# An antibody against the helical face of an M48 peptidase

A tyrosine sits on one helix of an M48 family peptidase from the TACK group, an aromatic ring in a site otherwise rich in charged side chains. That site was the target for an antibody Fv, mutated one candidate at a time. Every structure and change in binding described here was computed from predicted interfaces, not measured.

Target sequence: MKEIRAVLDELKKELGMERRIRVELREMKVKAASVSIKKGVIRLNRYIVSNSEEKCIRYLILHELAHLKLGSTIHGDEFYKVIYSVMDRNDVEDAERRIVKSLMKLNGLSPF

Starting antibody: VH: QVQLQHSGGGLEQPGGSLRISCAASGFDVRFYAMSWVRQAPGKGLQWVSTISASRGTTHYADSVRGRFTVSRDTSKNMVYLQMNSLRVEDTALYYCVKNTLDKRFWGQGTLVTVSS VL: DIQMTQSPATLSVSPGETVTLSCRASQSVRFLLAWYRHKAGQAPMILVSGGTDLASGAPARFSGSGYGTEFTLTITSLQSEDFAVYYCLQTYSRSWTFGQGTKVEVK

The predicted pose of the binder on its target:
């Protein structure tokens, strides 16, 4: 949890965000992360956090911060402009693939 | 403050080898993809290669594939371009670039000259 | 590879004029298009990122527009430092492509 807070604080600085944001670990089946924009809460899937490299966890936090920054859960071009301001597109795509594979394992599915 | 310091440029003969370097400060190369871009005398800008952040995967322009190797040393916060089988057309000013959407950090570049 | 075509190749203008530069991609690059100003002896300077967004530190006289395959850079009230070569760059593909450049020179 201390490492997750450090990543959050670093990314908030990169994005110029000053809002207080809470991070919670939750048991989730379908999602890797979620956000409450109104409450300023990021929720991370406990299994994904426990089974993923730091770079994937960094992406998850960045993903939810982008929703908080934009005040929207839409994954349009403006969302990806925020993401790509920090992470290269190829690294984003790699993180997304690895997170999908981890979610499939959590649900007892073969990734391919 | 982000800085990119280049070194290793110089004169080589065709068929020779040279390694150029980029020392990064103000950010951690583990978390950012890095690219090399060059400009030959009298020519425009040309992308040379990229190394990804997450897996260190490498990509190359067709003109250098098989001859150049991009690498990094994350403990020293360094990016390298190993240039083998040099050709006269590789003569250029070489920049390393931090890969963010705006790509605003280019450093001063280092000159590589390939001639007989 | 995605080809990037800039026009015009050269533009002769006076200080204080407003100019528009064009960049066309051979296929959609969405918003992954940047504009650079490059003066001899200096590193390229980013002006516009994301197709339309003025880069931090870029002068307000620059503006970008476009999406997909057609992009423009507008420079209002040209200053002495704006007589330079301008490049568009797509980073949609893993193989980045610069346009061939537009030289803006004093009339």
């Amino acid at each position: 949890m201390k490492e997750i807070r450090a990543v959050l604080d670093e990314l908030k600085k990169e994005l110029g965000m000053e809002r207080r944001i809470r991070v919670e670990l939750r048991e989730m089946k379908v999602k890797a992360a979620s956000v409450s924009i109104k409450k300023g809460v990021i929720r991370l899937n406990r299994y994904i956090v426990s089974n993923s490299e730091e770079k994937c966890i960094r992406y998850l936090i960045l993903h939810e911060l982008a929703h908080l920054k934009l005040g929207s859960t839409i994954h349009g071009d403006e969302f990806y402009k925020v993401i790509y301001s920090v992470m290269d597109r190829n690294d984003v795509e790699d993180a997304e693939r690895r997170i999908v594979k981890s979610l499939m394992k959590l649900n007892g599915l073969s990734p391919f | 403050q982000v800085q990119l310091q280049h070194s290793g440029g110089g004169l080589e003969q065709p068929g020779g080898s040279l390694r150029i370097s980029c020392a990064a400060s103000g950010f951690d190369v583990r978390f950012y993809a890095m690219s090399w871009v060059r400009q030959a005398p009298g020519k425009g800008l040309q992308w040379v290669s990229t190394i990804s952040a997450s897996r260190g995967t490498t990509h190359y322009a067709d003109s250098v594939r098989g001859r150049f190797t991009v690498s990094r040393d994350t403990s020293k916060n360094m990016v390298y371009l190993q240039m083998n089988s040099l050709r006269v057309e590789d003569t250029a000013l070489y920049y390393c670039v931090k890969n963010t959407l705006d790509k605003r950090f280019w450093g001063q570049g280092t000159l590589v000259t390939v001639s007989s | 590879d995605i080809q990037m075509t800039q026009s015009p190749a050269t533009l002769s203008v006076s200080p204080g004029e407003t100019v528009t530069l064009s960049c066309r991609a051979s296929q959609s690059v969405r918003f992954l298009l940047a504009w650079y100003r490059h003066k001899a002896g200096q590193a390229p300077m980013i002006l516009v990122s994301g197709g339309t967004d003025l880069a931090s530190g870029a002068p307000a006289r620059f503006s970008g527009s476009g999406y997909g395959t057609e992009f423009t850079l507008t420079i209002t009230s040209l200053q002495s430092e704006d007589f330079a070569v301008y490049y568009c760059l797509q980073t949609y593909s893993r193989s980045w492509t610069f346009g061939q450049g537009t030289k803006v020179e004093v009339k």

Numbering runs sequentially along each chain, with no antibody scheme. The tyrosine, target Y84, lay against heavy-chain L101 and light-chain F31 and L32. The light chain also reached target D77, K81 and R89, while the heavy chain covered target E54, K55, R58, D91 and D94. This design was the first running best.

## Around target Y84 and D91

The first candidate combined heavy-chain S54H with light-chain G50E and D53Q. The serine had hydrogen-bonded to target K55, D91 and D94, while the glycine's backbone and the aspartate's charge held target K81. Predicted binding was far weaker, and the antibody could not be placed reliably. Disturbing two polar patches at once may explain it.

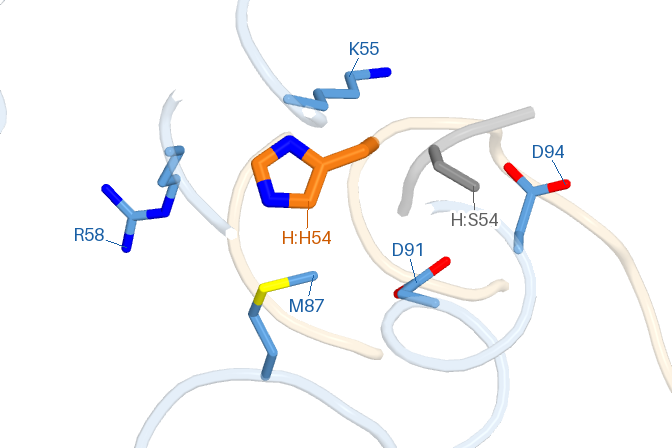
Heavy-chain S54H laid onto the earlier pose, with the old side chain gray, the new one orange, and target residues including K55, D91 and D94 blue. Only one of the repeated predictions is pictured each time, with dashes for its possible hydrogen bonds; only those that persist from model to model count as bonds in the text.

Next came heavy-chain T100V with light-chain L32G and Y92D, at positions that had touched target S85, Y84 and R89, respectively. The modelled interaction got much weaker, with no dependable pose. Glycine removes a hydrophobic side chain beside the target's tyrosine, a plausible cost, though any of the three could be responsible.

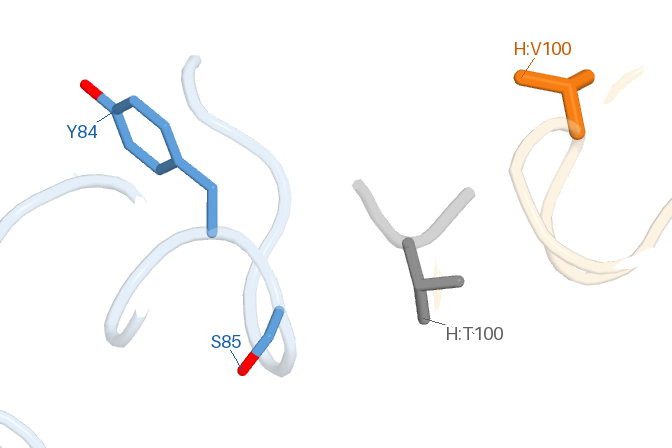
Heavy-chain T100V superimposed on the earlier pose, beside target Y84 and S85.

Heavy-chain L101Q was tried with light-chain F31T and G50Y. The leucine and phenylalanine had both rested against target K81 and Y84, and the glycine's backbone had bonded to that lysine. This candidate came out far behind in the prediction, its placement uncertain. Polar replacements probably covered the ring and the lysine's hydrocarbon stem poorly.

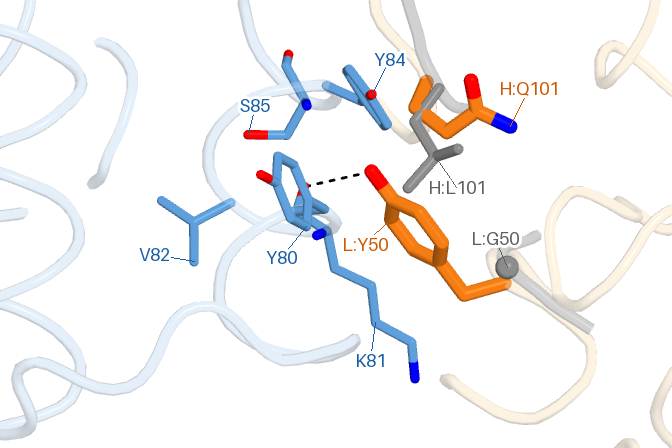
Heavy-chain L101Q and light-chain G50Y near target K81, Y84 and S85.

Light-chain T52V changed a threonine that only grazed target K81. Predicted binding was about the same, and the mutation was not kept. Valine stayed just as peripheral, suggesting that the hydroxyl mattered little, although light-chain L32 picked up a contact with target R89.

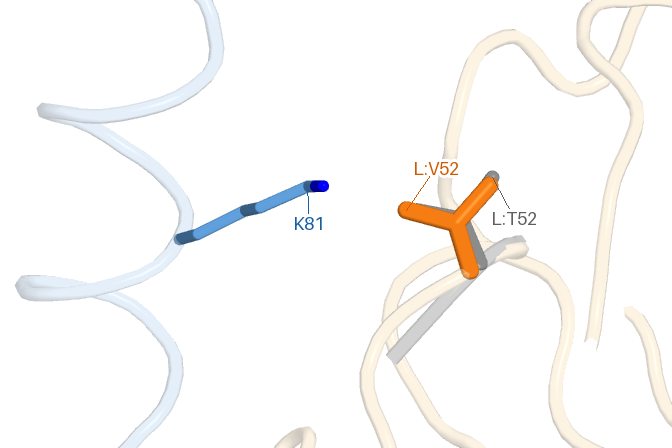
Light-chain T52V next to target K81.

## Target N90 and the charged flanks

Another candidate joined heavy-chain S52F to light-chain Y92N and R94L. The serine had brushed target D91, the tyrosine's backbone had bonded to target R89, and the arginine had hydrogen-bonded to target N90. It was predicted to bind far more weakly. No convincing complex emerged, perhaps because hydrophobic bulk suited this polar stretch badly.

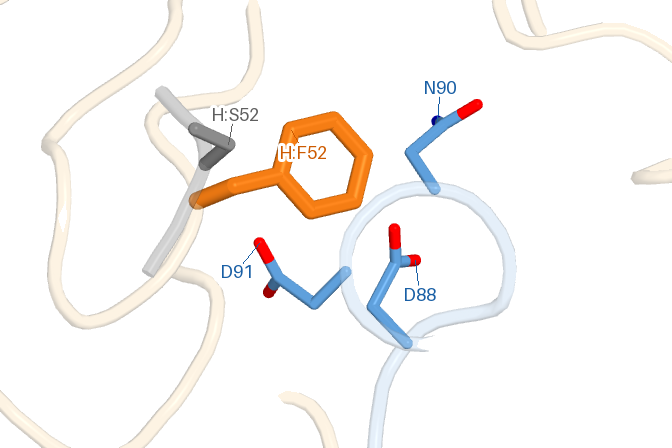
Heavy-chain S52F placed on the earlier pose, with target D88, N90 and D91.

Heavy-chain S52K altered that same serine near target D91 on its own. The mutation was predicted to impair binding. Lysine reached target N90, and heavy-chain R55 gained a salt bridge to target E53. These gains do not explain the decline, though the position may have little room for a larger residue.

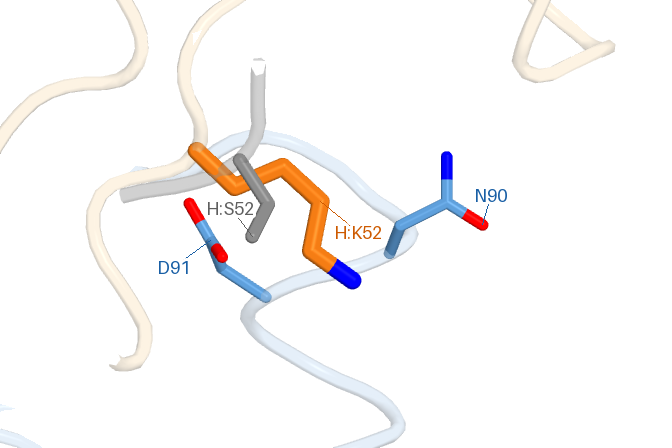
Heavy-chain S52K beside target N90 and D91.

Heavy-chain F31N came with light-chain R30D and T91D. The phenylalanine had lain across target E54, K55 and R58, the arginine had paired with target D77, and the threonine had no lasting partner. Predicted binding was much weaker, with no trustworthy pose. One likely problem was an aspartate facing the acidic target D77, turning attraction into repulsion.

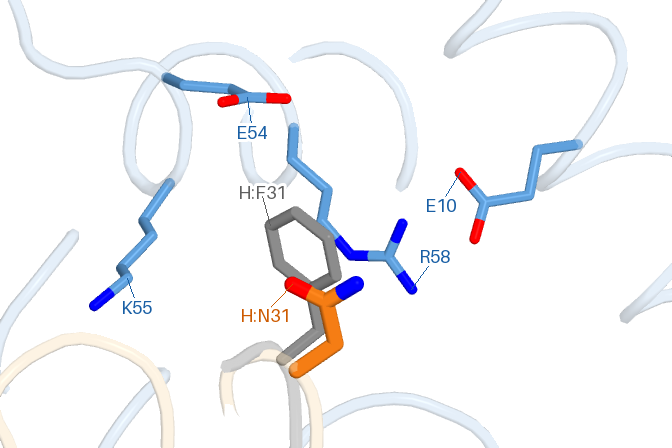
Heavy-chain F31N overlaid on the earlier pose, near target E54, K55 and R58.

Heavy-chain F31E, S54K and R55Q were then tried together. They replaced the ring over target E54, K55 and R58, the serine bonded to target D91 and D94, and an arginine against target R98. The candidate fell far behind in the prediction and found no clear orientation. Its new charges looked complementary, but may not have repaid the lost ring and short hydrogen bonds.

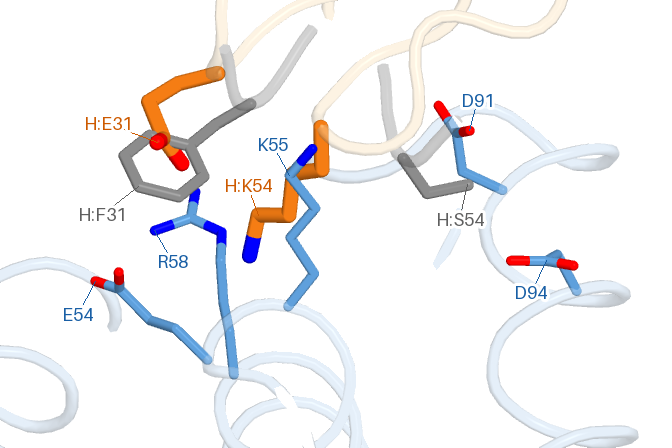
Heavy-chain S54K and F31E on the earlier pose, among target E54, K55, R58, D91 and D94.

## The light chain at target K81 and Y84

Light-chain G50N added a side chain where the backbone had hydrogen-bonded to target K81. The modelled interaction got weaker, so the starting design remained the running best. Asparagine touched the lysine, but the backbone bond disappeared, along with the lysine's contacts to light-chain D53 and heavy-chain L101. Glycine apparently left the space that this arrangement needed.

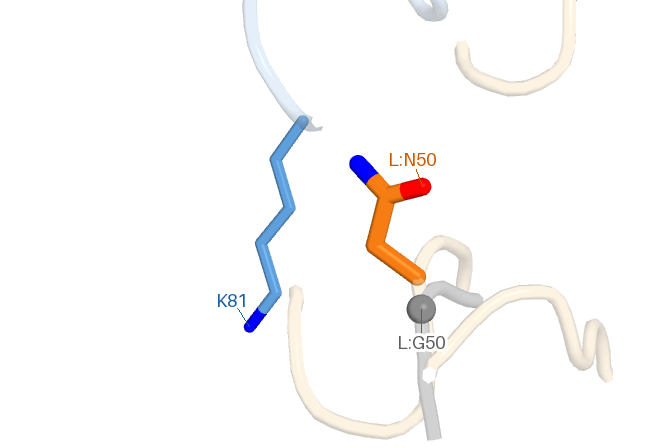
Light-chain G50N alongside target K81.

Light-chain L32F replaced a leucine that leaned on target Y84. Predicted binding was stronger, and this became the running best. Phenylalanine kept that contact and also reached target R89, plausibly because a broad, flat ring fits against both tyrosine and arginine. The gain came even though light-chain D53 now sat near the similarly charged target E78.

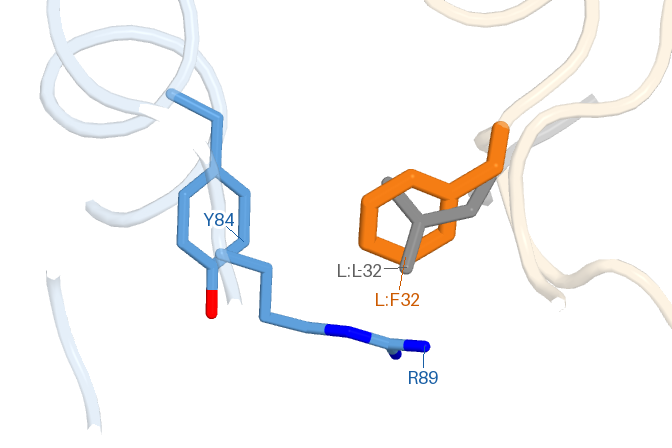
Light-chain L32F with target Y84 and R89.

## Target K55, R58, R98 and the periphery

Heavy-chain R55E and K103V arrived with light-chain T52S. In the running best, the arginine formed a salt bridge with target D94 but lay close to the positive target R98. The lysine had no steady contact, and the threonine skimmed target K81. The candidate came out ahead in the prediction, and all three mutations were carried forward. Glutamate formed salt bridges with target K55 and R98, while light-chain R30 was no longer close to target R89. Better charge matching is a reasonable explanation, but none of the three was tested alone.

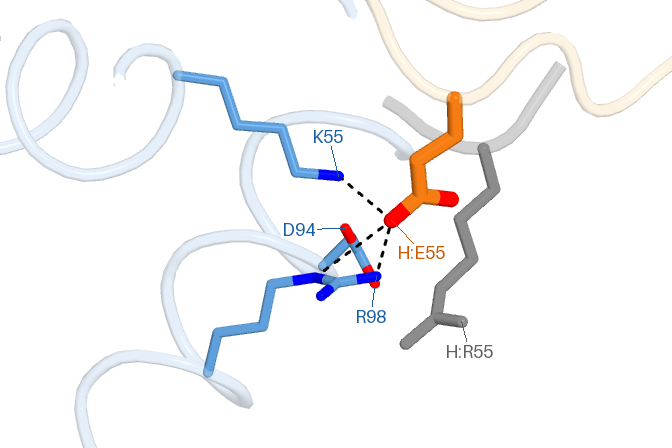
Heavy-chain R55E among target K55, D94 and R98.

Heavy-chain F31Q exchanged the ring then resting on target E54 and R58 for an amide. This candidate was predicted to bind more weakly. Glutamine touched and hydrogen-bonded to target R58 but lost target E54, while heavy-chain S54 settled against target K55. Broad aromatic coverage seems to have been worth more than the hydrogen bond, consistent with the earlier asparagine and glutamate candidates.

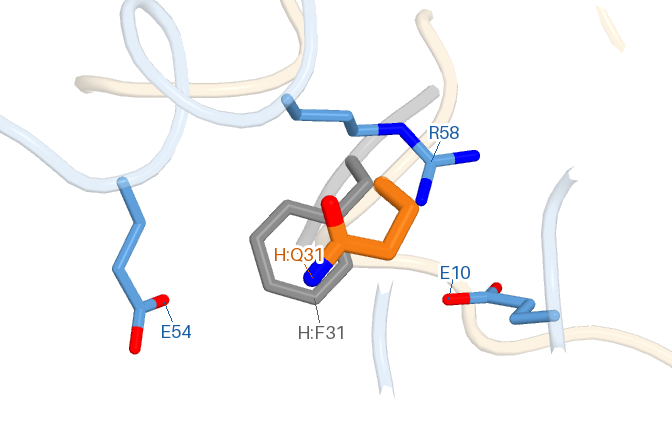
Heavy-chain F31Q near target E10, E54 and R58.

Heavy-chain T57S removed a methyl group from a residue with no stable hold on the target. Predicted binding hardly moved, and the running best stood. Serine made no lasting contact either, so there was probably little to gain or lose.

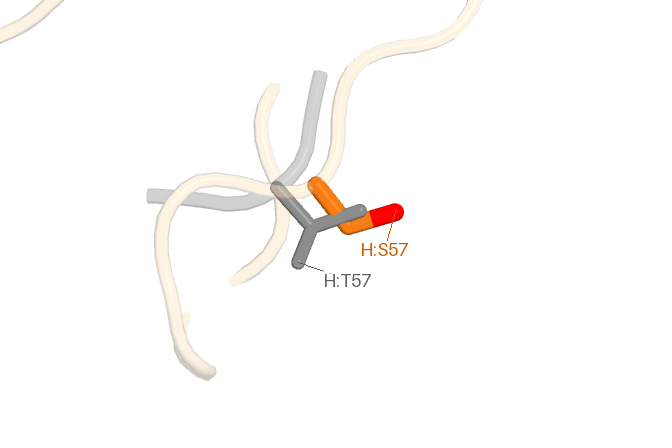
Heavy-chain T57S, with no target residue close enough to draw.

Light-chain S95V put a branched hydrophobic residue in place of a serine that did not engage the target. The candidate finished about level in the prediction and was set aside. Valine also found no partner, presumably lying too far away to matter.

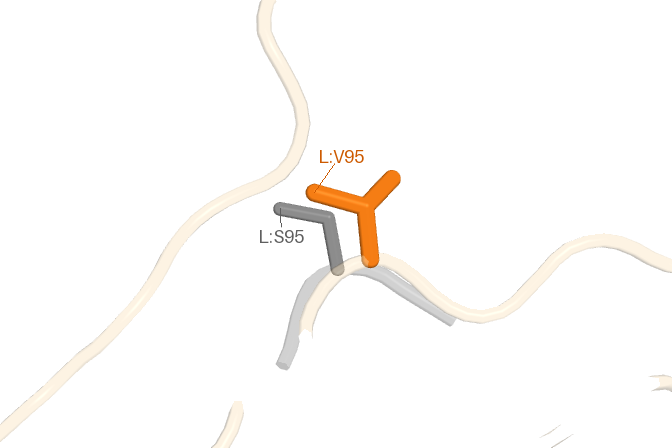
Light-chain S95V, with no target residue within drawing range.

## The heavy-chain loops along target Y84 to D91

Heavy-chain D102G removed an aspartate that made only glancing contact with target S85. The modelled interaction got stronger, and the mutation joined the running best. Glycine had no steady contact itself, but heavy-chain N99 now lay against target D88, and light-chain R30 was again near target R89. The benefit may have been indirect, through a loop that could settle differently or less negative charge near target D88.

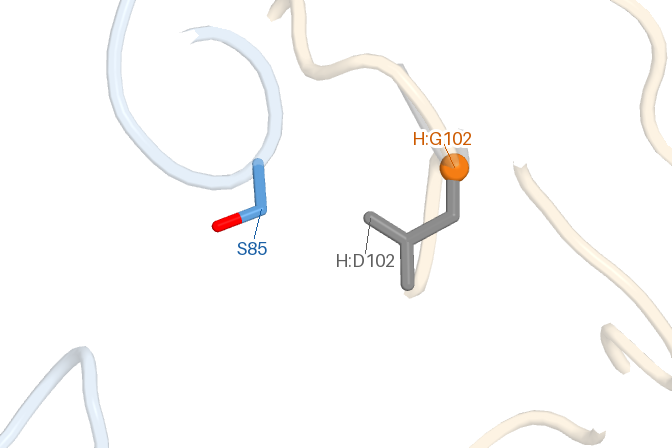
Heavy-chain D102G beside target S85.

Heavy-chain L101V shortened the leucine that spanned target K81 and Y84 and shared a backbone hydrogen bond with the tyrosine. Predicted binding was far weaker. Valine preserved the tyrosine contacts but no longer reached the lysine, while heavy-chain S54 gained a hydrogen bond to target K55. Hydrophobic character alone seems insufficient here without leucine's reach and shape.

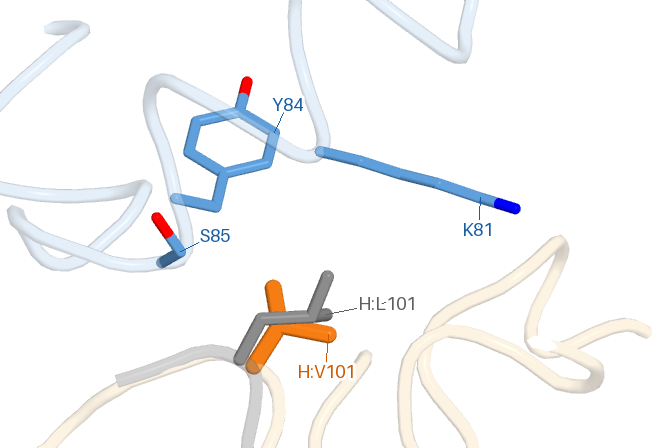
Heavy-chain L101V with target K81, Y84 and S85.

Heavy-chain A33R and S52L were combined with light-chain G50Y. The alanine had touched target D88, the serine had grazed target D91, and the glycine's backbone had bonded to target K81. Together they were predicted to impair binding severely. Arginine made a salt bridge to target D88, leucine met target N90, and tyrosine touched target K81 and bonded to the backbone of target Y84 and S85. However, heavy-chain N99 lost target D88, and heavy-chain L101 lost target K81. The larger residues may have displaced better contacts than they supplied.

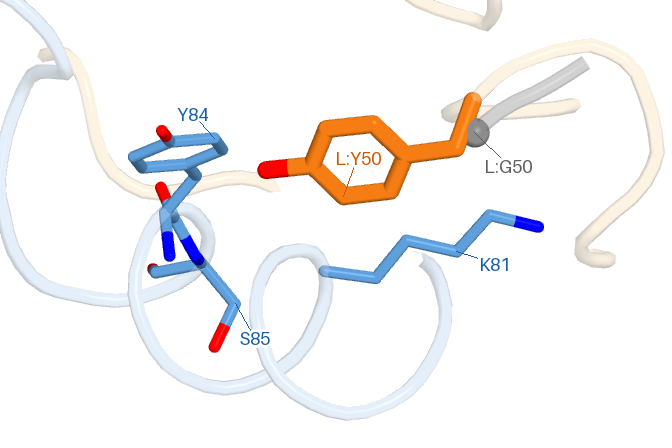
Light-chain G50Y next to target K81, Y84 and S85.

Heavy-chain A53V and N99L went in with light-chain Y92T. The alanine had touched target D91, the asparagine target D88, and the tyrosine target R89. The modelled interaction got much weaker. Both heavy-chain positions kept their partners, and valine added target K55, but threonine lost both the packing and the backbone bond to target R89. That loss is a likely contributor, though it was not isolated.

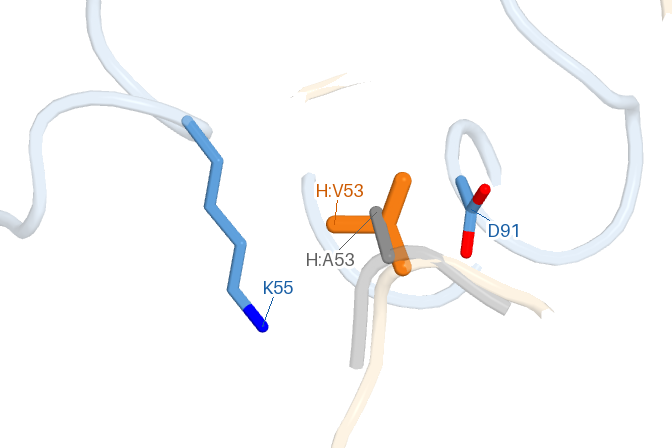
Heavy-chain A53V near target K55 and D91.

## The interface as a whole

The overall best design carried heavy-chain R55E, D102G and K103V with light-chain L32F and T52S. It was predicted to bind far more tightly than the starting antibody, with a confidently modelled interface.

Final antibody: VH: QVQLQHSGGGLEQPGGSLRISCAASGFDVRFYAMSWVRQAPGKGLQWVSTISASEGTTHYADSVRGRFTVSRDTSKNMVYLQMNSLRVEDTALYYCVKNTLGVRFWGQGTLVTVSS VL: DIQMTQSPATLSVSPGETVTLSCRASQSVRFFLAWYRHKAGQAPMILVSGGSDLASGAPARFSGSGYGTEFTLTITSLQSEDFAVYYCLQTYSRSWTFGQGTKVEVK

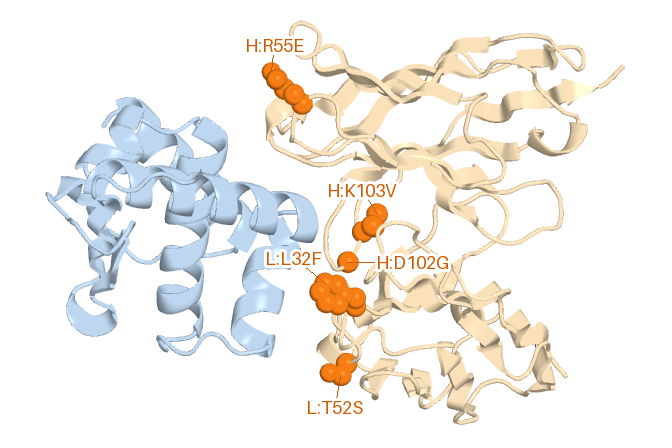
The whole final complex, with the target pale blue, the antibody pale orange, and side chains that differ from the start as orange spheres.

The predictions favor hydrophobic cover over target K81 and Y84. That means leucine's reach at heavy-chain 101 and a phenylalanine at light-chain 32 that extends to target R89, alongside the existing light-chain F31. Glycine at light-chain 50 appears to leave room for target K81 to pair with light-chain D53. Over target E54 and R58, heavy-chain 31 did best as an aromatic ring.

Around target D91 and D94, the predictions favor small residues at heavy-chain 52 to 54, though only position 52 was tested alone. Evidence for keeping light-chain Y92 at target R89 and light-chain R30 at target D77 comes from combined mutations. So does the case for glutamate at heavy-chain 55, whose salt bridges were not among the final model's contacts. At heavy-chain 102, glycine was preferred to aspartate despite having no steady contact.

The changes to avoid are shortening heavy-chain L101, trading contact rings for polar side chains, and adding bulk at light-chain 50 or heavy-chain 52. On this surface, new contacts often accompanied weaker predicted binding, especially when the packing around target K81 was disturbed.